Side-chain replacements in a minibinder for a NIPSNAP domain protein

The target was a NIPSNAP domain-containing protein from Planctomycetota.

Target sequence: MLRSLAAALLFLGLASTVTAADEPSRVFELRTYHTADAKLVDLHKRFRDHTCELLKKHGAELVGFWTPLDEKDGKSKTLIYLVAYPNREAAAATWKAFGEDPAWQKAKAESEINGRLVEKVDSVYLEPTDYSAMK

Starting binder sequence: MTEKEKEEAFVILNAQNDPVQDQILANKNVIKANGGKGPKAEAAKAEIEVLNGEFQVIKSQVKEVFAN

Predicted starting complex, target first:
Amino acid sequence: MLRSLAAALLFLGLASTVTAADEPSRVFELRTYHTADAKLVDLHKRFRDHTCELLKKHGAELVGFWTPLDEKDGKSKTLIYLVAYPNREAAAATWKAFGEDPAWQKAKAESEINGRLVEKVDSVYLEPTDYSAMK
Amino acid sequence: MTEKEKEEAFVILNAQNDPVQDQILANKNVIKANGGKGPKAEAAKAEIEVLNGEFQVIKSQVKEVFAN
């Protein structure tokens, strides 16, 4: 009996050292919007006035927003942004709730009175590498 | 209109407009693929004219919702 209890304690001691693993990483989504001709200024306005607030309301973390530096890379028609979520399921829930939000539906209708702003959306879901400063 | 009625109207109008705009884009791509000429390009141009008419009706309805 006493020898069996000592062996069990040693295994518990070894198992406790394995629990020092890194915390789970977030999921990131890199989105690229390709606008209709001459619509990038209107798209920026919709993001500033509505989209950023509504995405945050529904659980998105907005990491950053960029345009390409050079026209050969689509500077005049391109918005690139990075979003973080706790996991892939949370990302899906965020986009569903965002799309169903009446404030978004109103903003979409208002901003697209003269035609659609976005002609194409590219999206890539990402996980951080172990050397990423952002996880 | 009440705020709830306006909210419902925007949902409906966006749902009507999305496929109109998708079809406009698809027809523009047909024109481009045919170099702007020929029977396929001419049919696509005629379809865009019809779709723009539908869009103008939706646009007018959106403006009316904002005006009320």

Nothing here was measured; all structures and outcomes are computer predictions.

The first step was Q21Y, in the binder's first helix. Set against the starting design, the variant was predicted to be a far weaker binder. Q21 had rested against the target's R116, and with tyrosine there the model could not place the binder reliably. The ring may have been a poor fit beside this target loop.

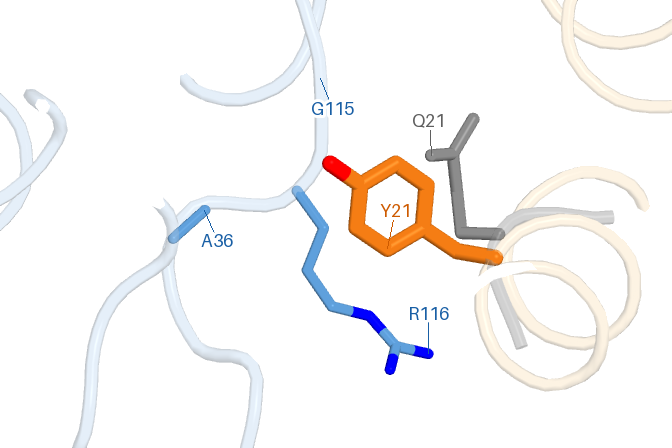
Q21Y near target A36, G115 and R116, with the old side chain in gray, the new one in orange and target residues in blue. Here and below, any dashes link polar atoms that lie close in one sampled model; a bond that most other predictions lack is treated as absent in the text.

Modelling N14V, also in the first helix, suggested much poorer binding. N14 had hydrogen-bonded to both the backbone and side chain of the target's Q105 while lying against K108 and A109. Valine's side chain cannot form hydrogen bonds, which may explain why no convincing complex emerged.

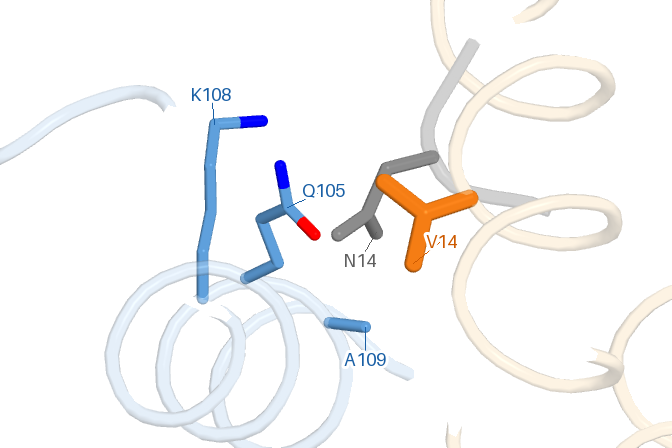
N14V with target Q105, K108 and A109.

The E47A variant, altered in the second helix, came out as the stronger predicted binder and became the running best. Neither glutamate nor alanine kept steady contact with the target, so the contacts did not explain the gain. Alanine favors helices and might have helped the binder's own fold.

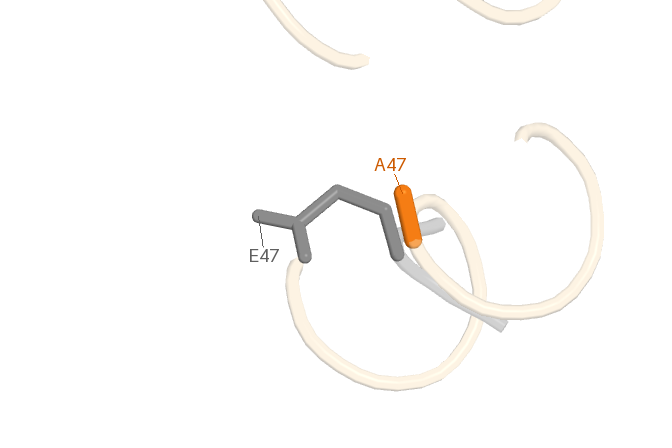
E47A, with no target residue close enough to be drawn.

A variant with F10L, D18L, V62S and K63R, set against the running best, was predicted to bind far more weakly. F10 had covered the target's Q105, K106 and A109, D18 had formed a salt bridge with its K108, and V62 had sat against its A109 and I113, which K63 only grazed. With no dependable pose and four simultaneous changes, the loss could not be assigned to any one.

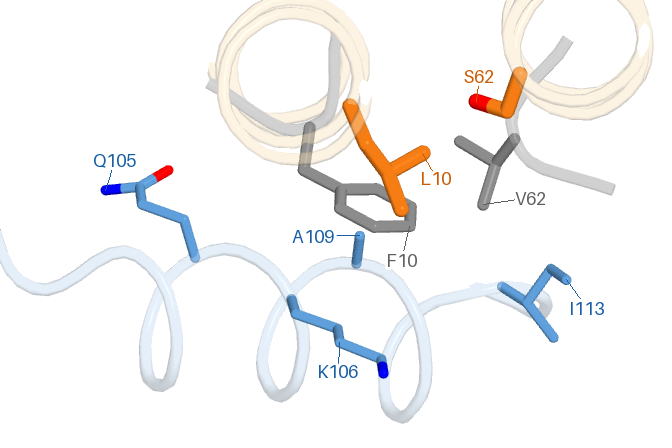
F10L and V62S laid onto the earlier design's pose, with target Q105, K106, A109 and I113.

Modelling F10D, N14Y, D18K and K63M together pointed to much poorer binding, again without a settled pose. The replacements exchanged a packing ring for a charge, removed the amide that held the target's Q105, and put a positive residue where an acid had paired with its K108. Any of these could have been costly.

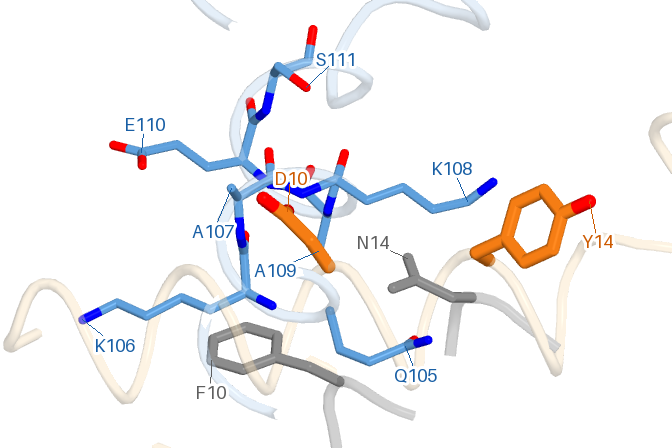
N14Y and F10D laid onto the earlier design's pose, with target Q105 through S111.

Next, E7L, N14D, Q21E and K59L were built into the running best, giving a far weaker predicted binder. E7 had touched the target's P102, and K59 had lain along I113 and hydrogen-bonded to the target's N114. The variant had no trustworthy pose. Aspartate keeps asparagine's shape but cannot donate a hydrogen bond to a backbone carbonyl, one possible contribution among several.

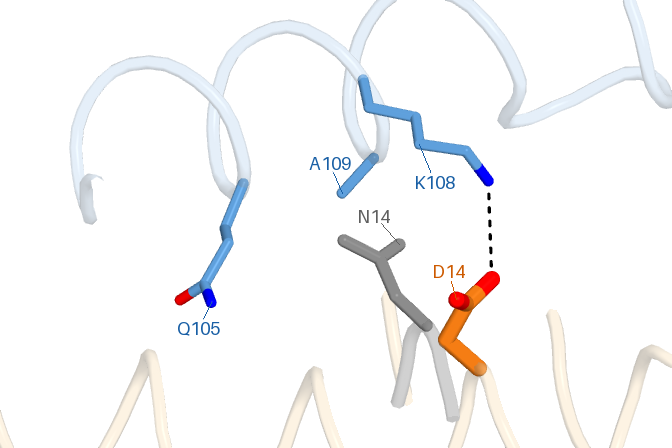
N14D with target Q105, K108 and A109.

The variant carrying E7D, A15I, P19K and N52E was predicted to be a stronger binder and took over as the running best, with E47A retained. D7 touched the target's P102 as E7 had, while the other three positions had no lasting target contact before or after. The binder's N14 gained a hydrogen bond to the backbone of target A109. Removing a proline may have made the first helix more regular, though that change was not tested alone.

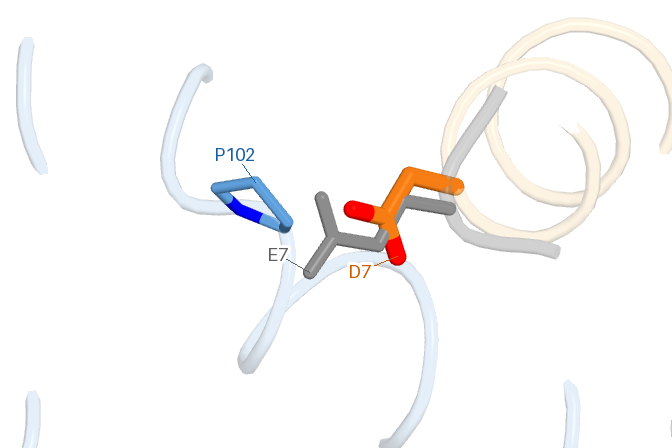
E7D with target P102.

For N14T, the calculation suggested much poorer binding. Threonine kept a hydrogen bond to the target's Q105 and still touched K108, but lost both backbone bonds, to Q105 and A109, along with the packing on A109. Polarity alone seemed insufficient: the position apparently needed the reach and geometry of asparagine's amide.

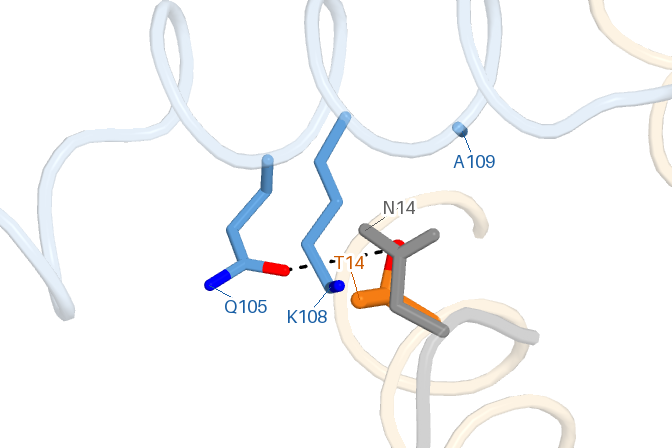
N14T with target Q105, K108 and A109.

Adding F10L, F55L, K63V and F66Y to the running best produced a far weaker predicted binder. L10 only brushed the target's A109, L55 lost the phenylalanine's hold on I113, N114 and G115, and V63 made no steady contact. The pose shifted, with Y66 meeting I113 instead of the target's K106 and E110. The binder's D7 left P102 for a salt bridge with K106, close to the like-charged E110, and its N14 lost both bonds to Q105. The smaller leucines may have anchored the helices less well.

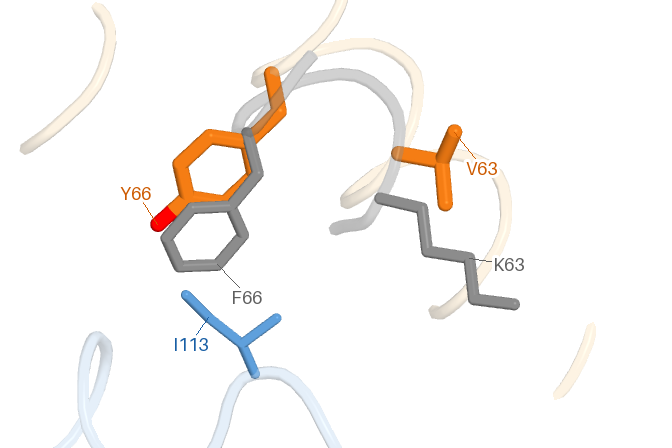
F66Y and K63V with target I113, the old binder laid onto the new pose.

D22N, in the first helix, was predicted to bind about as well as the running best and was not carried forward. The salt bridge to the target's R116 became a hydrogen bond. A neutral polar partner for that arginine therefore appeared sufficient.

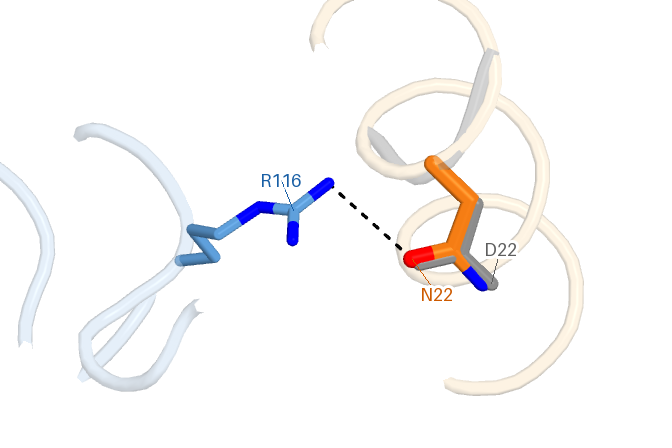
D22N with target R116.

Modelling D7E, N17D, V62A and K63A suggested much poorer binding. E7 still met the target's P102, and A63 grazed I113 much as lysine had. However, D17 brought a negative charge near the target's E112, and A62 lost valine's contacts with A109 and I113. Charge repulsion and lost hydrophobic packing were both plausible causes.

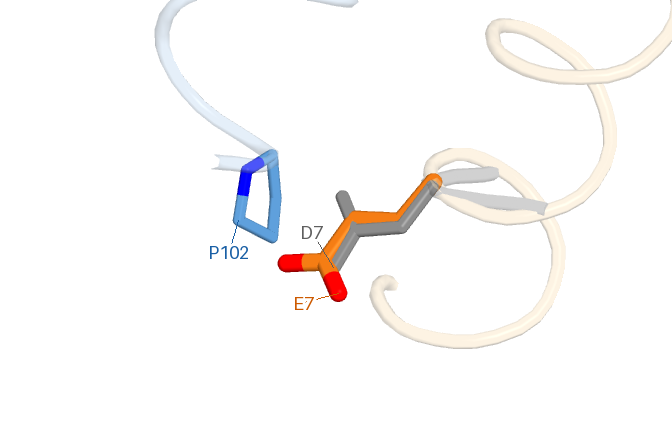
D7E with target P102.

The step combining N14T, D18H, D22G and V62W yielded a far weaker predicted binder that could not be placed with confidence. It removed the acids paired with the target's K108 and R116 and put a large ring where valine had fitted against A109 and I113. Since N14T had already been very damaging alone, this said little about the other three.

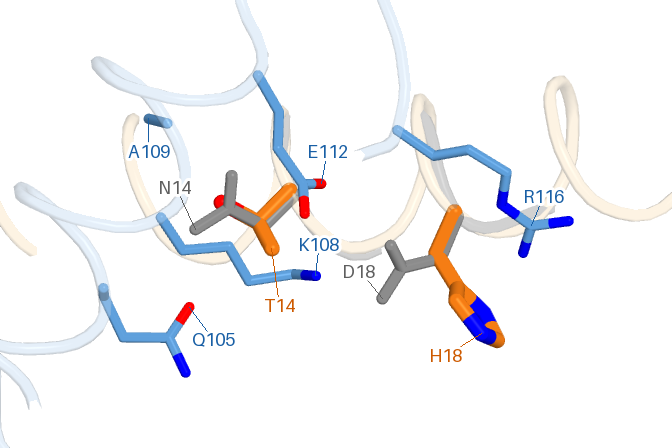
N14T and D18H laid onto the earlier design's pose, with target Q105, K108, A109, E112 and R116.

The Q21I variant, compared with the running best, was expected to bind far more weakly. Isoleucine kept the contact with the target's R116 and added one with G115, so the contacts did not account for the drop. As with tyrosine, a more hydrophobic side chain may have suited this polar loop less well than glutamine.

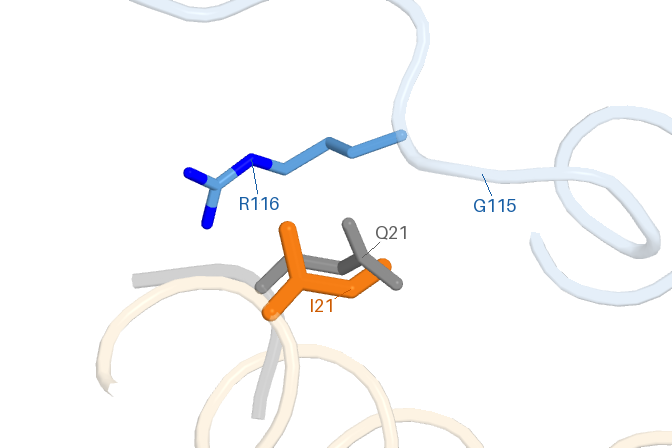
Q21I with target G115 and R116.

Predictions for D7L, N14Y, Q21D and K63W indicated much poorer binding, with no reliable arrangement of the two proteins. The set gave up the amide bonded to the target's Q105 and A109 and the glutamine beside R116, while adding hydrophobic bulk where the binder had met P102 and I113. Positions 14 and 21 were likely suspects, having each proved sensitive alone.

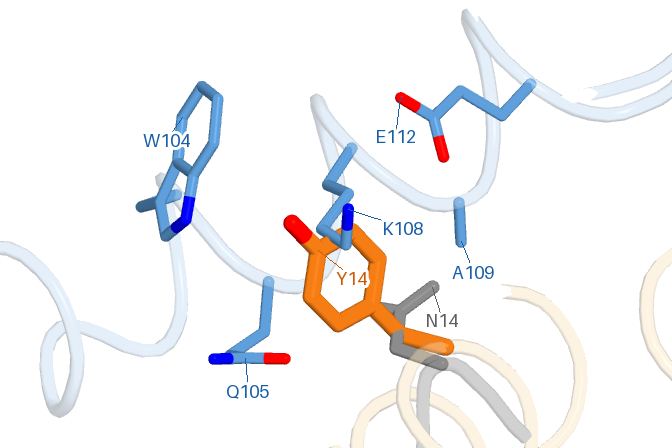
N14Y laid onto the earlier design's pose, with target W104, Q105, K108, A109 and E112.

F66Y was then made on its own, near the end of the second helix, and gave a weaker predicted binder. Tyrosine preserved the packing on the target's K106 and E110 and added hydrogen bonds to E110 and the K106 backbone, while the binder's K63 settled against I113. These gains left the decline unexplained, although a hydroxyl must give up bonds to water to make such contacts.

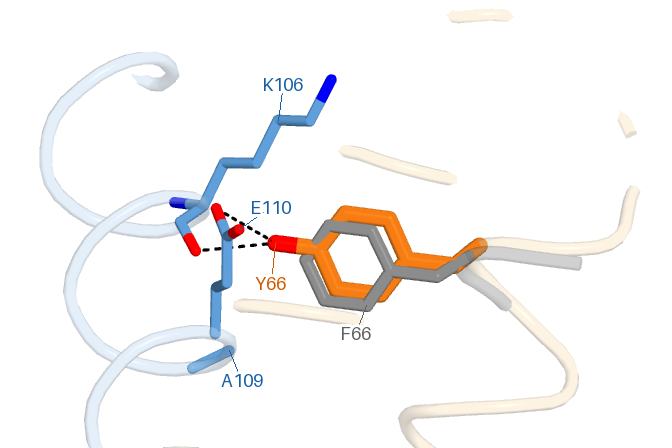
F66Y with target K106, A109 and E110.

With V11A, N17H, D22F and K59R, predicted binding was far weaker than for the running best. A11 kept only a trace of valine's contact with the target's Q105, and F22 lost R116. H17 hydrogen-bonded to the target's K108 and E112, while R59 lay along I113 to G115 without lysine's bond to N114. In a shifted pose, the binder's Q21 bonded to the backbone of target V118, and its E52 paired with R116, which also came near the binder's like-charged K28. The binder's N14 lost hold of A109. The new contacts apparently did not make up for the old.

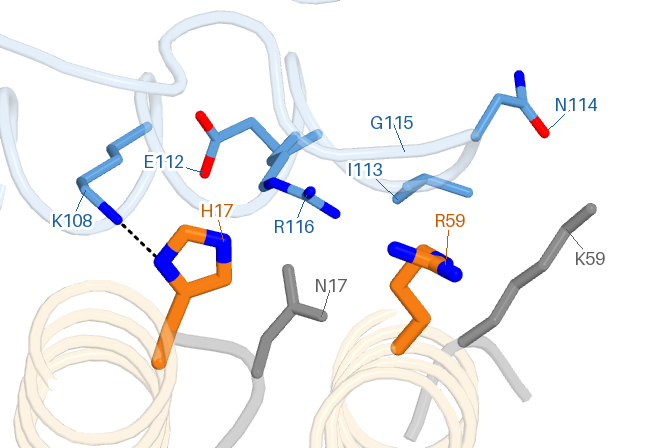
K59R and N17H with target K108 and E112 through R116.

Modelling D7E alone suggested essentially unchanged binding, and the running best kept D7. Either acid rested on the target's P102. This implied that the earlier gain with E7D, and the earlier loss with D7E, came mainly from the accompanying replacements.

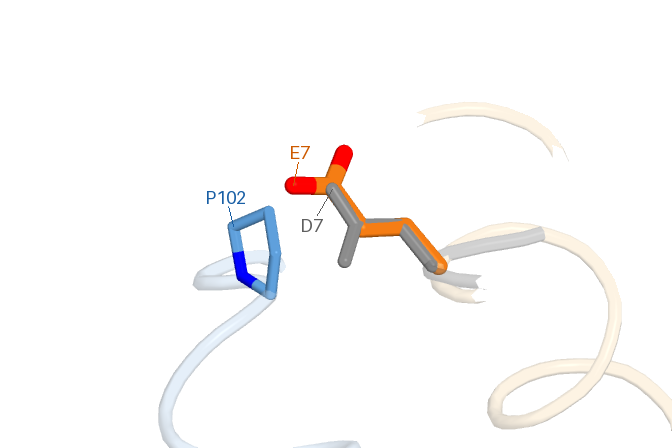
D7E with target P102.

A variant with D7G, F10Y, D18E and Q21D was built from the running best and was the weaker predicted binder by a wide margin. G7 scarcely reached the target's P102 and Q105, and Y10 lost contact with A109. E18 kept the salt bridge to the target's K108, D21 formed one with R116, and new hydrogen bonds involving backbone atoms appeared at R116 and E112. Meanwhile, the binder's L25 left target E119 and its K59 lost the bond to N114. Added polar contacts again did not ensure a better result.

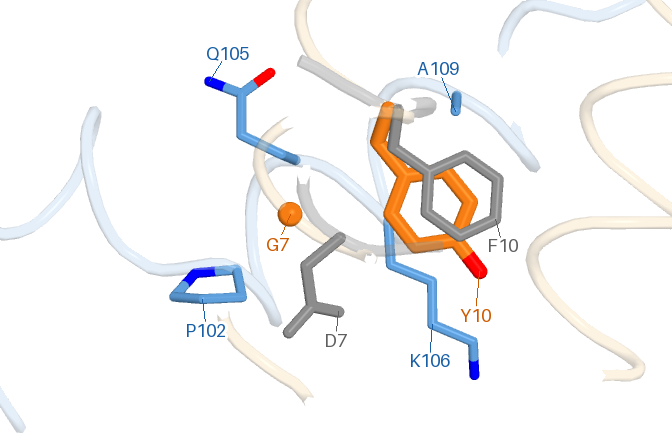
F10Y and D7G with target P102, Q105, K106 and A109.

The best design overall carried E7D, A15I, P19K, E47A and N52E. It had a confidently modelled interface and was predicted to bind better than the start.

Its sequence: MTEKEKDEAFVILNIQNDKVQDQILANKNVIKANGGKGPKAEAAKAAIEVLEGEFQVIKSQVKEVFAN

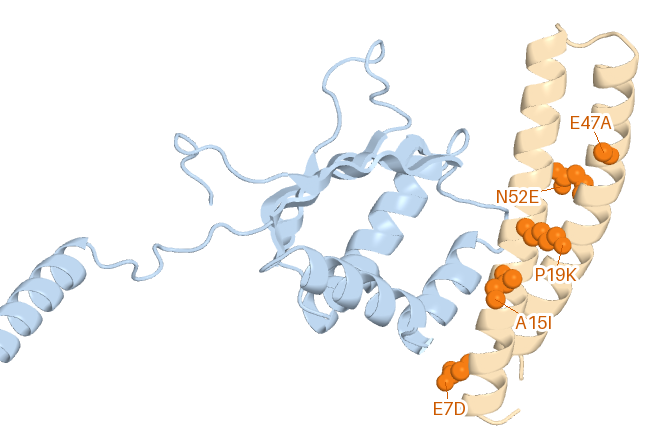
The whole final complex, with the target in pale blue, the binder in pale orange and side chains that differ from the start as orange spheres.

For this target, the predictions favor asparagine at binder position 14, bonded to the target helix at Q105 and A109, and glutamine at 21, beside R116. Every variant that changed either fared far worse. They prefer phenylalanine to tyrosine at 66, accept either acid at 7, and allow aspartate or asparagine at 22.

On less direct evidence from combined replacements, they favor keeping the binder's hydrophobic F10, V11, F55 and V62 against the target surface from Q105 to G115, with D18 facing K108 and K59 reaching N114. They discourage shrinking those hydrophobic side chains, adding an acid near the target's E112, or counting on extra hydrogen bonds. Both predicted gains came with changes away from the contact surface, so the favored approach is to preserve this interface and refine the helices that support it.